# Shaping a Helical Minibinder to a STAS Domain Protein

The target was a STAS domain-containing protein from Bacillales. Its binding site combined largely nonpolar strands, their adjoining loops and a neighbouring helix. The binder was a 63-residue miniprotein with two helices joined by a loop.

Target sequence: MPAIGKIPENIHVLTALDVIGETIIIADSSYIIRWMNSEACRLLNQVAPMYGLSDCREIIGESMDAFHKNPQHQKTVMKKLNGTHRTRISIRNQVMADIVVTPILSDSDEPEGYIVMLMDVTTQAAEQQRNEQLIKELSIPILNVWDKTIAVPLIGAFDKSRTDHLIATILTRCAEQQIEYVLIDLSGIKEFEDQIRHQIQMMTDTLDLIGATCILVGISPKLAMSIVQLDRNNPIFSTTHEGLKHIIHLQNQ

Starting binder sequence: PTPEELARMQAYEDFLDAFQDFVEFIVEELIKNGGYLDMDENERVMEKRKAFLEAKQEMRKLL

Modelled complex:
């Protein structure tokens, strides 16, 4: 879709690029940096001493390759560029930046130059890395064990937050692989909330809605007393051996 | 039972036992590591998974 409307004559395009609040760098068709707005200069001044430069003005006239770990690879990518290209770099392990490169094409579709945006994503990247580490610390391995059957060994506390996360993870796997049976191994559960019975019932009910049968295994005597009042439609076995044996029996009916 | 029937019964029990051993190992490793386990990088996980998959394959061959 082309741009629409008209920019009033009193609004100058270079001024707009300078105040847009983003870092803008313009390079020519030979990849030589020819212009940067004030925001780009401000960002690059933060890193200039790390590259032995006194300020961002020294970057004008330099090749875009000067700041890439593999300049030959960068040139190969630039030659193939027909649209916007985005990559993420680390600058001296202190700044994370996204580099977005868009070719400026002539009427004959040949590059006349490139617009380069630098986006400081240091805070965002740090938060994402922290969240990924937290997810790994709470990971729930899902084991493909038999035809249309998964097993999910659990440890630790069984509470509402854990149950909601578990259900979402299992539902995704069931939708992707059309799982019909889910073995939940509770042998590693050490701490039980007063609401454990409700949480297990909600999990089994949710799995039934998608057509999956939840089978509980590895139940301690203490946990069994807590869950004996559950809906009797869910099979319960002391071992994963017996639980899987039961599933295979049901499938051969 | 015929020798073929005994082999099938044994392979079936071996498969169920290998499954239980694999799950028990996973629970033990999760507990040891505070709830984290890299299923793709842990060499002992890969060994137990291989043993389970081999037992599964042997049982399927006899069906």

All structures and changes in binding described here were computed, and none was confirmed by measurement. Each candidate was made from, and compared with, the running best, initially the starting binder.

## The polar borders of the site

Following R60K, the binder was predicted to hold the target about as tightly as the running best. In the binder's second helix, R60 had rested against target W146 and formed a salt bridge with target D147. Lysine kept the tryptophan contact but lost the bridge, which suggested that this charge pair contributed little. R60 was retained.

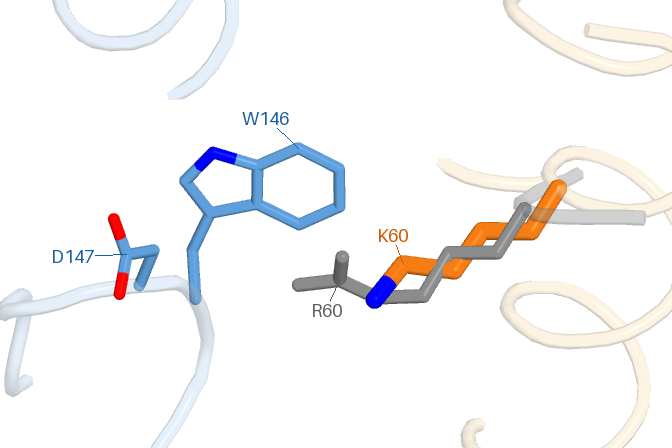
R60K beside target W146 and D147, with the old side chain in gray, the new one in orange and target residues in blue. The close-ups each come from a single predicted structure, whose polar contacts are dashed; the text counts only contacts that most of the models share.

Q20R appeared to impair predicted binding severely. Q20, in the binder's first helix, had lain against target H241 and hydrogen-bonded to its backbone. The arginine candidate could not be placed reliably, so its contacts were unknown. A longer, positively charged side chain may have been hard to accommodate so close to the target's backbone.

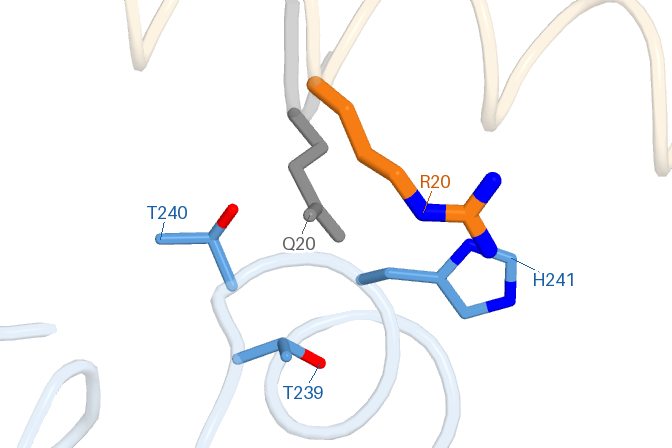
Q20R laid onto the earlier design's pose, near target T239, T240 and H241.

Under the Q20E variant, the modelled interaction was essentially unaffected. Glutamate, nearly the same shape as glutamine, preserved both the packing against target H241 and the backbone hydrogen bond. Both side chains can accept a hydrogen bond, whereas arginine's is a donor, so length and an acceptor oxygen plausibly mattered here. Q20 stayed.

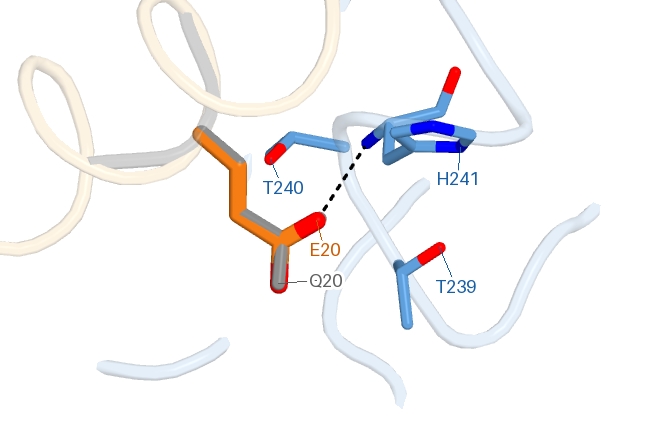
Q20E with target T239, T240 and H241.

## The nonpolar face and its loops

Following L30I+R60G, the binder was expected to bind far less tightly. Binder L30, late in the first helix, had touched target P141 and I155, while binder R60 had engaged target W146 and D147. No dependable arrangement emerged for the candidate. Isoleucine branches close to the backbone, and glycine both removes a side chain and tends to loosen helices, so either replacement could have been responsible.

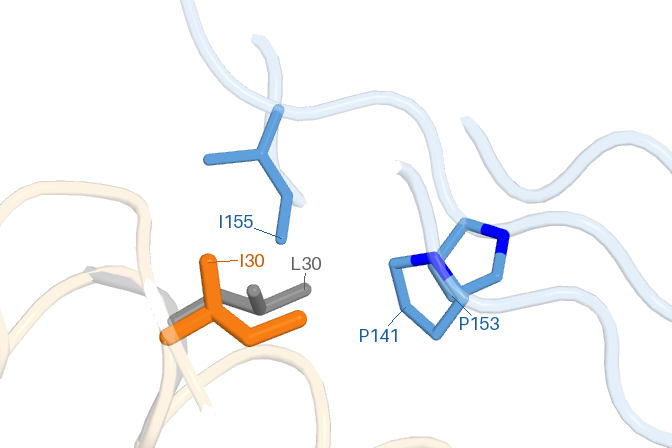
L30I, from L30I+R60G, with target P141, P153 and I155.

F19Y appeared to weaken computed binding greatly. From the middle of the binder's first helix, F19 had nestled among target V145, A151, L183, T240 and L244. The tyrosine candidate yielded no trustworthy pose. Its added hydroxyl probably crowded this mostly nonpolar pocket, or would have been buried without a hydrogen-bonding partner.

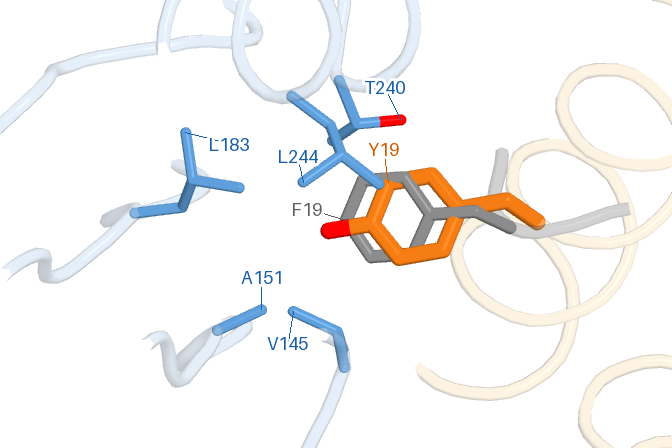
F19Y laid onto the earlier design's pose, among target V145, A151, L183, T240 and L244.

Under the G35I variant, interaction was predicted to be disfavoured. G35, in the binder's loop, had only grazed target E137, L138, S139 and I155, and the candidate's placement was uncertain. Glycine can adopt backbone angles that are costly for isoleucine, so the penalty may have arisen from the shape of the loop itself.

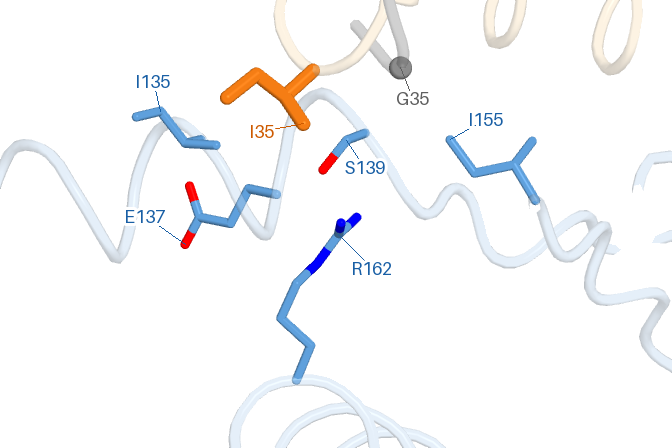
G35I near target I135, E137, S139, I155 and R162.

Following V23M, the binder was predicted to bind far more tightly. V23, one helical turn from binder F19, had contacted target D185 and T240. Methionine kept those neighbours and also reached target L143, A151 and P153, although binder F22 lost its contact with L143. The longer, flexible side chain seemed to fill nonpolar space that valine had left empty. This candidate became the running best.

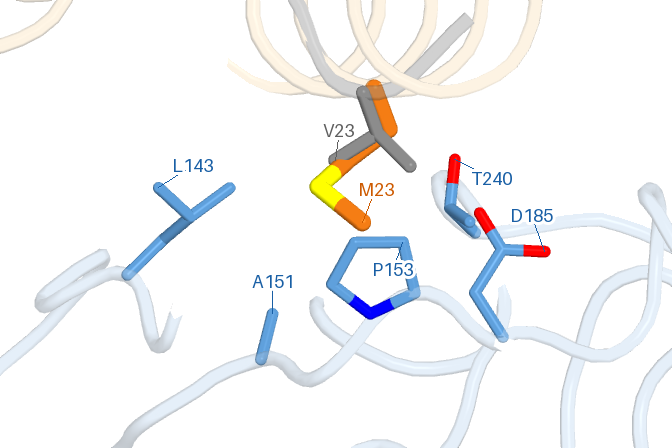
V23M with target L143, A151, P153, D185 and T240.

F19H appeared to impair modelled binding sharply. Histidine still touched target V145, T240 and L244 but no longer reached A151 or L183, suggesting that a smaller, polar ring filled the pocket poorly. Elsewhere, binder E13 lost its bonds to target H241 and K245, and binder Y12 also parted from K245. New contacts from binder F15 to target I248 and binder F22 to target L143 evidently did not compensate.

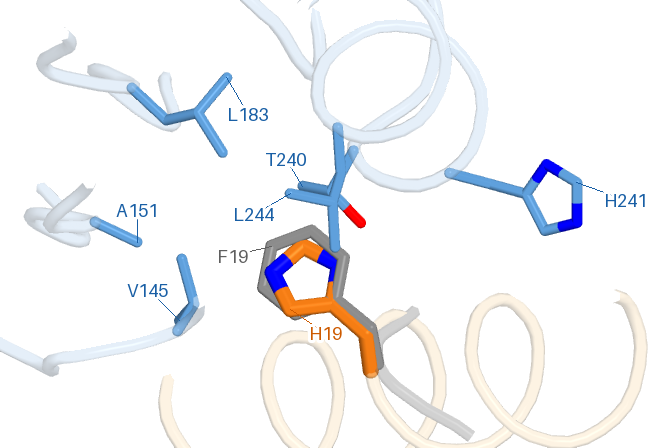
F19H among target V145, A151, L183, T240, H241 and L244.

Under the V27T variant, the computed interaction was about the same. At this first-helix position, valine and threonine alike only brushed target P153, I155, D185, S187 and G188. Exchanging a methyl group for a hydroxyl preserved the shape, and such light contact presumably made the polarity easy to tolerate. V27 was kept.

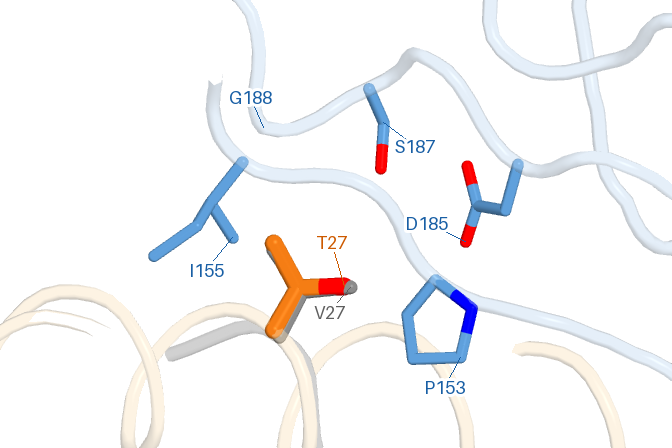
V27T near target P153, I155, D185, S187 and G188.

Following L16V+L30F, much weaker binding was predicted. In the binder's first helix, the shorter V16 kept target H241 and K245 but lost L244, while the bulkier F30 kept target I155 and traded P141 and P153 for G156. Other contacts shifted too: binder I31 left target I155, and binder K56 gained a hydrogen bond to the backbone of target V145. Either replacement might have disturbed the seating of the helix.

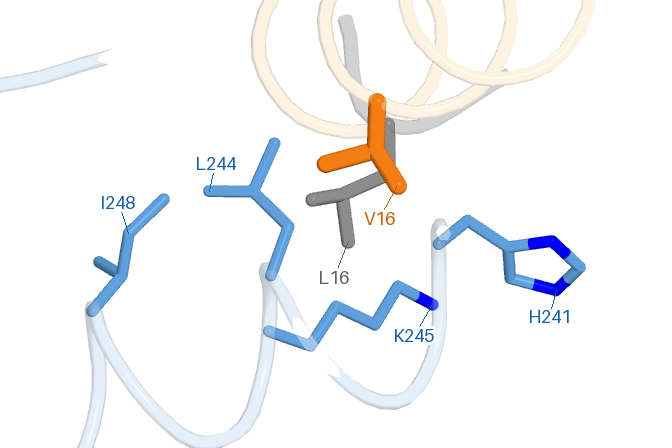
L16V, from L16V+L30F, with target H241, L244, K245 and I248.

## The target's tryptophan, helix and adjoining pocket

M59Y appeared to improve predicted binding. In the binder's second helix, both methionine and tyrosine lay against target W146, so no new partner explained the gain. A flat aromatic ring may simply have offered the tryptophan a broader, more rigid surface. The replacement joined V23M in the running best.

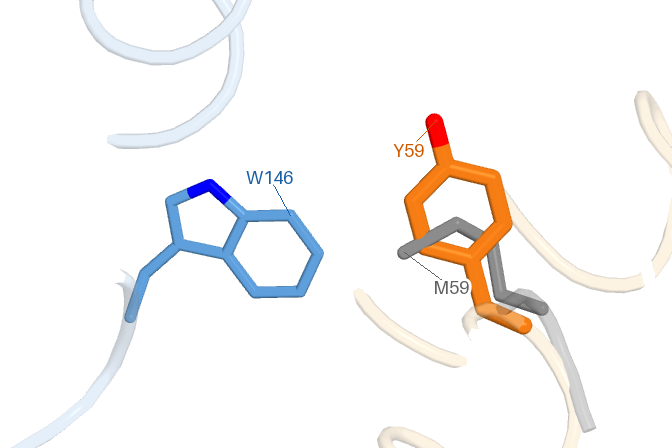
M59Y beside target W146.

Under the Y12L+F25A variant, the modelled interaction was favoured. Binder Y12 had leaned on target K245 and I248, whereas leucine only skimmed I248. Position 25, also in the first helix, had no lasting target contact before or after. Meanwhile, binder F15 gained target I248, and binder F22 and I26 both gained target L143. The smaller side chains may have let their neighbours settle closer, though neither could be credited alone. Both were carried forward.

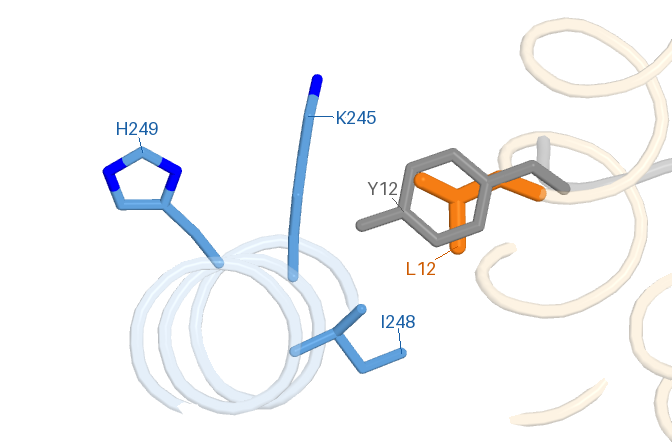
Y12L, from Y12L+F25A, with target K245, I248 and H249.

Following F19H, now made in this updated running best, the binder was expected to bind less tightly. Histidine again kept target V145, T240 and L244 while giving up A151 and L183. The penalty was smaller than before, but the repeated loss supported the inference that the pocket preferred a full-sized nonpolar ring. F19 remained.

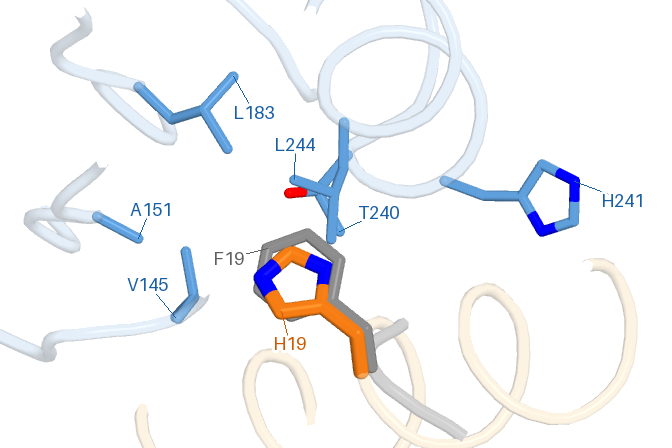
F19H in the updated binder, with target V145, A151, L183, T240, H241 and L244.

## The rim and the outer surface

L30M appeared to have little effect on computed binding. Binder L30 had by now been resting on target P153 and I155. Methionine touched P141 and I155 instead, and binder F22 lost target L143. A flexible nonpolar residue of similar size seemed an adequate substitute, but it was not adopted.

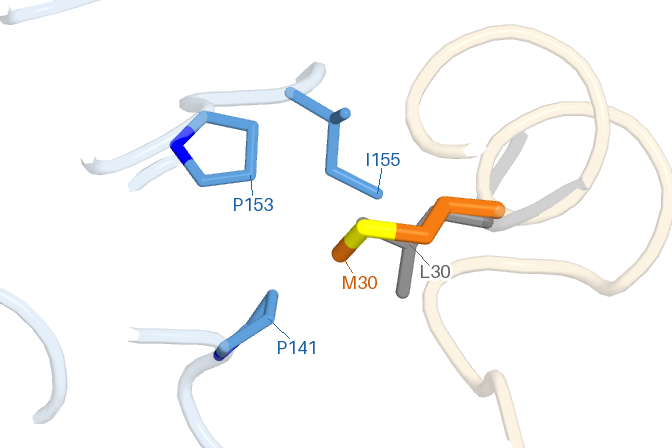
L30M with target P141, P153 and I155.

Under the D17Q variant, interaction was predicted to be largely unaffected. D17, in the binder's first helix, had hydrogen-bonded to target H241, which glutamine scarcely reached. Polar bonds at an interface edge compete with water, which may explain why this one was dispensable. The running best kept D17.

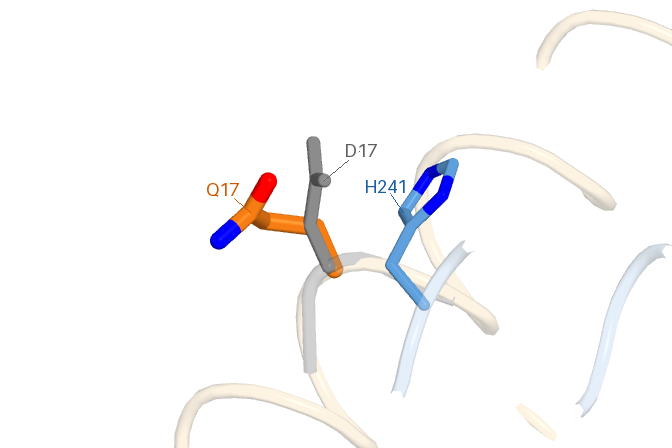
D17Q beside target H241.

Following I31V, modelled binding was about as tight as that of the running best. Near the end of the binder's first helix, isoleucine had contacted target I155 and G188. Valine, one carbon smaller, retained only I155, implying that the reach to G188 added little. I31 was left in place.

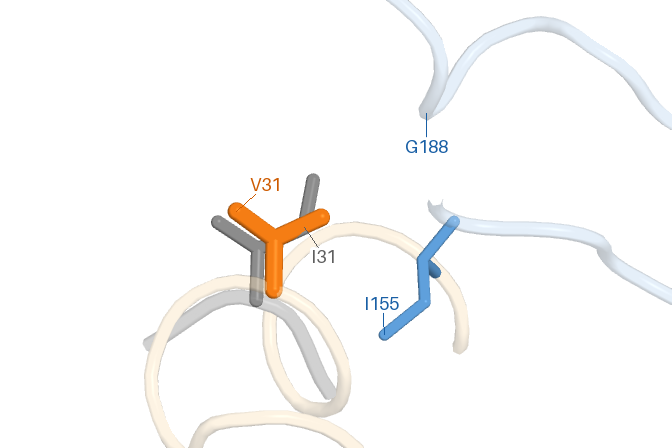
I31V with target I155 and G188.

E4R+D14N appeared to make no appreciable difference to predicted binding. Neither first-helix position engaged the target consistently before or after, although binder F22 lost its contact with target L143. The pair made the binder less negative, apparently too far from the site to matter, and was not kept.

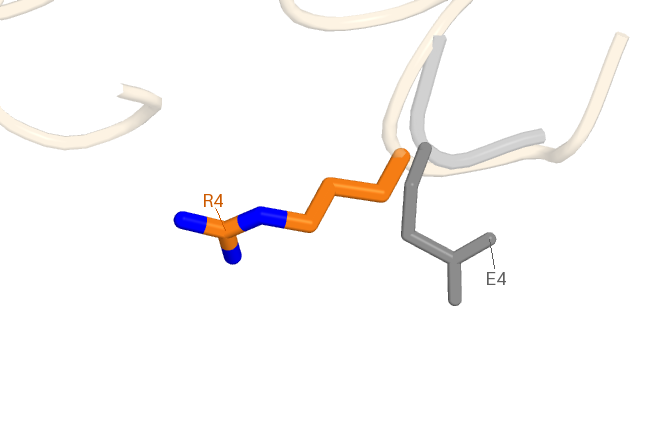
E4R, from E4R+D14N, with the old binder laid onto the new pose and no target residue close enough to draw.

Under the Y36V variant, the computed interaction was much the same. Y36, in the binder's loop, had touched target K136 and E137 in the starting design but had no stable partner in the running best. Valine settled against target E137. A small nonpolar contact with a charged residue probably offered little, and Y36 was retained.

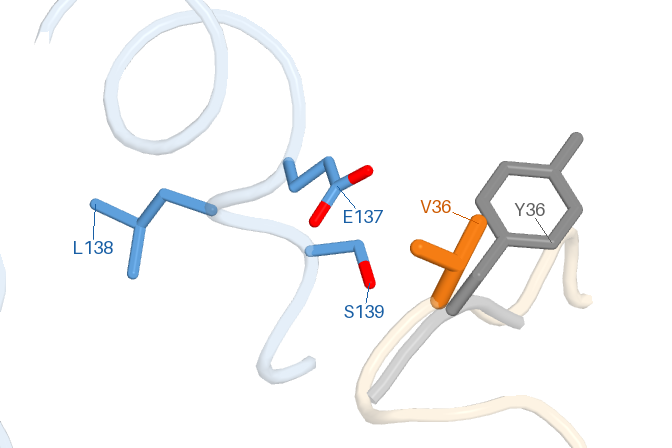
Y36V near target E137, L138 and S139.

## The interface as a whole

The best design overall carried Y12L+V23M+F25A+M59Y. It was predicted to bind far better than the starting binder, and its interface was modelled with confidence.

Final binder sequence: PTPEELARMQALEDFLDAFQDFMEAIVEELIKNGGYLDMDENERVMEKRKAFLEAKQEYRKLL

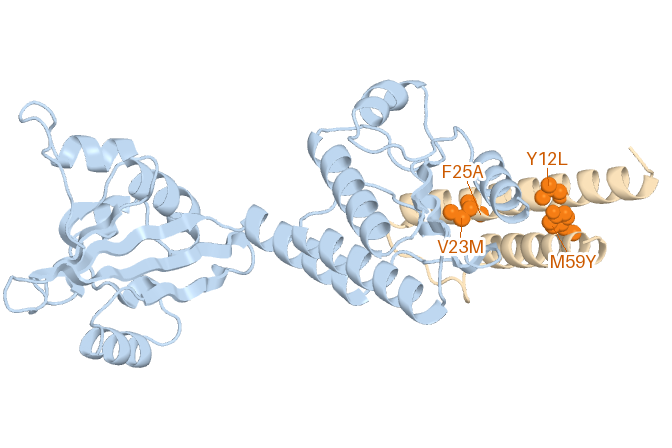
The final complex, with the target in pale blue, the binder in pale orange and side chains that differ from the start as orange spheres.

The predictions favoured a nonpolar helical face centred on binder positions 19 and 23. Phenylalanine at 19 suited the pocket lined by target V145, A151, L183, T240 and L244, while methionine at 23 extended across target L143, A151 and P153. Binder F15, L16, F22, I26, L30 and I31 surrounded this centre, and an aromatic residue at 59 was preferred against target W146. Smaller residues at binder positions 12 and 25 were favoured as a pair.

Among the binder's polar positions, 20 was best served by glutamine or glutamate, either of which reached the backbone of target H241. The hydrogen bond from binder D17 and the salt bridge from binder R60 could each be lost at little predicted cost. The predictions argued against polar rings at binder position 19, arginine at 20 and isoleucine in place of the loop glycine at 35. They also disfavoured L30I+R60G and L16V+L30F, although those replacements were assessed only in pairs.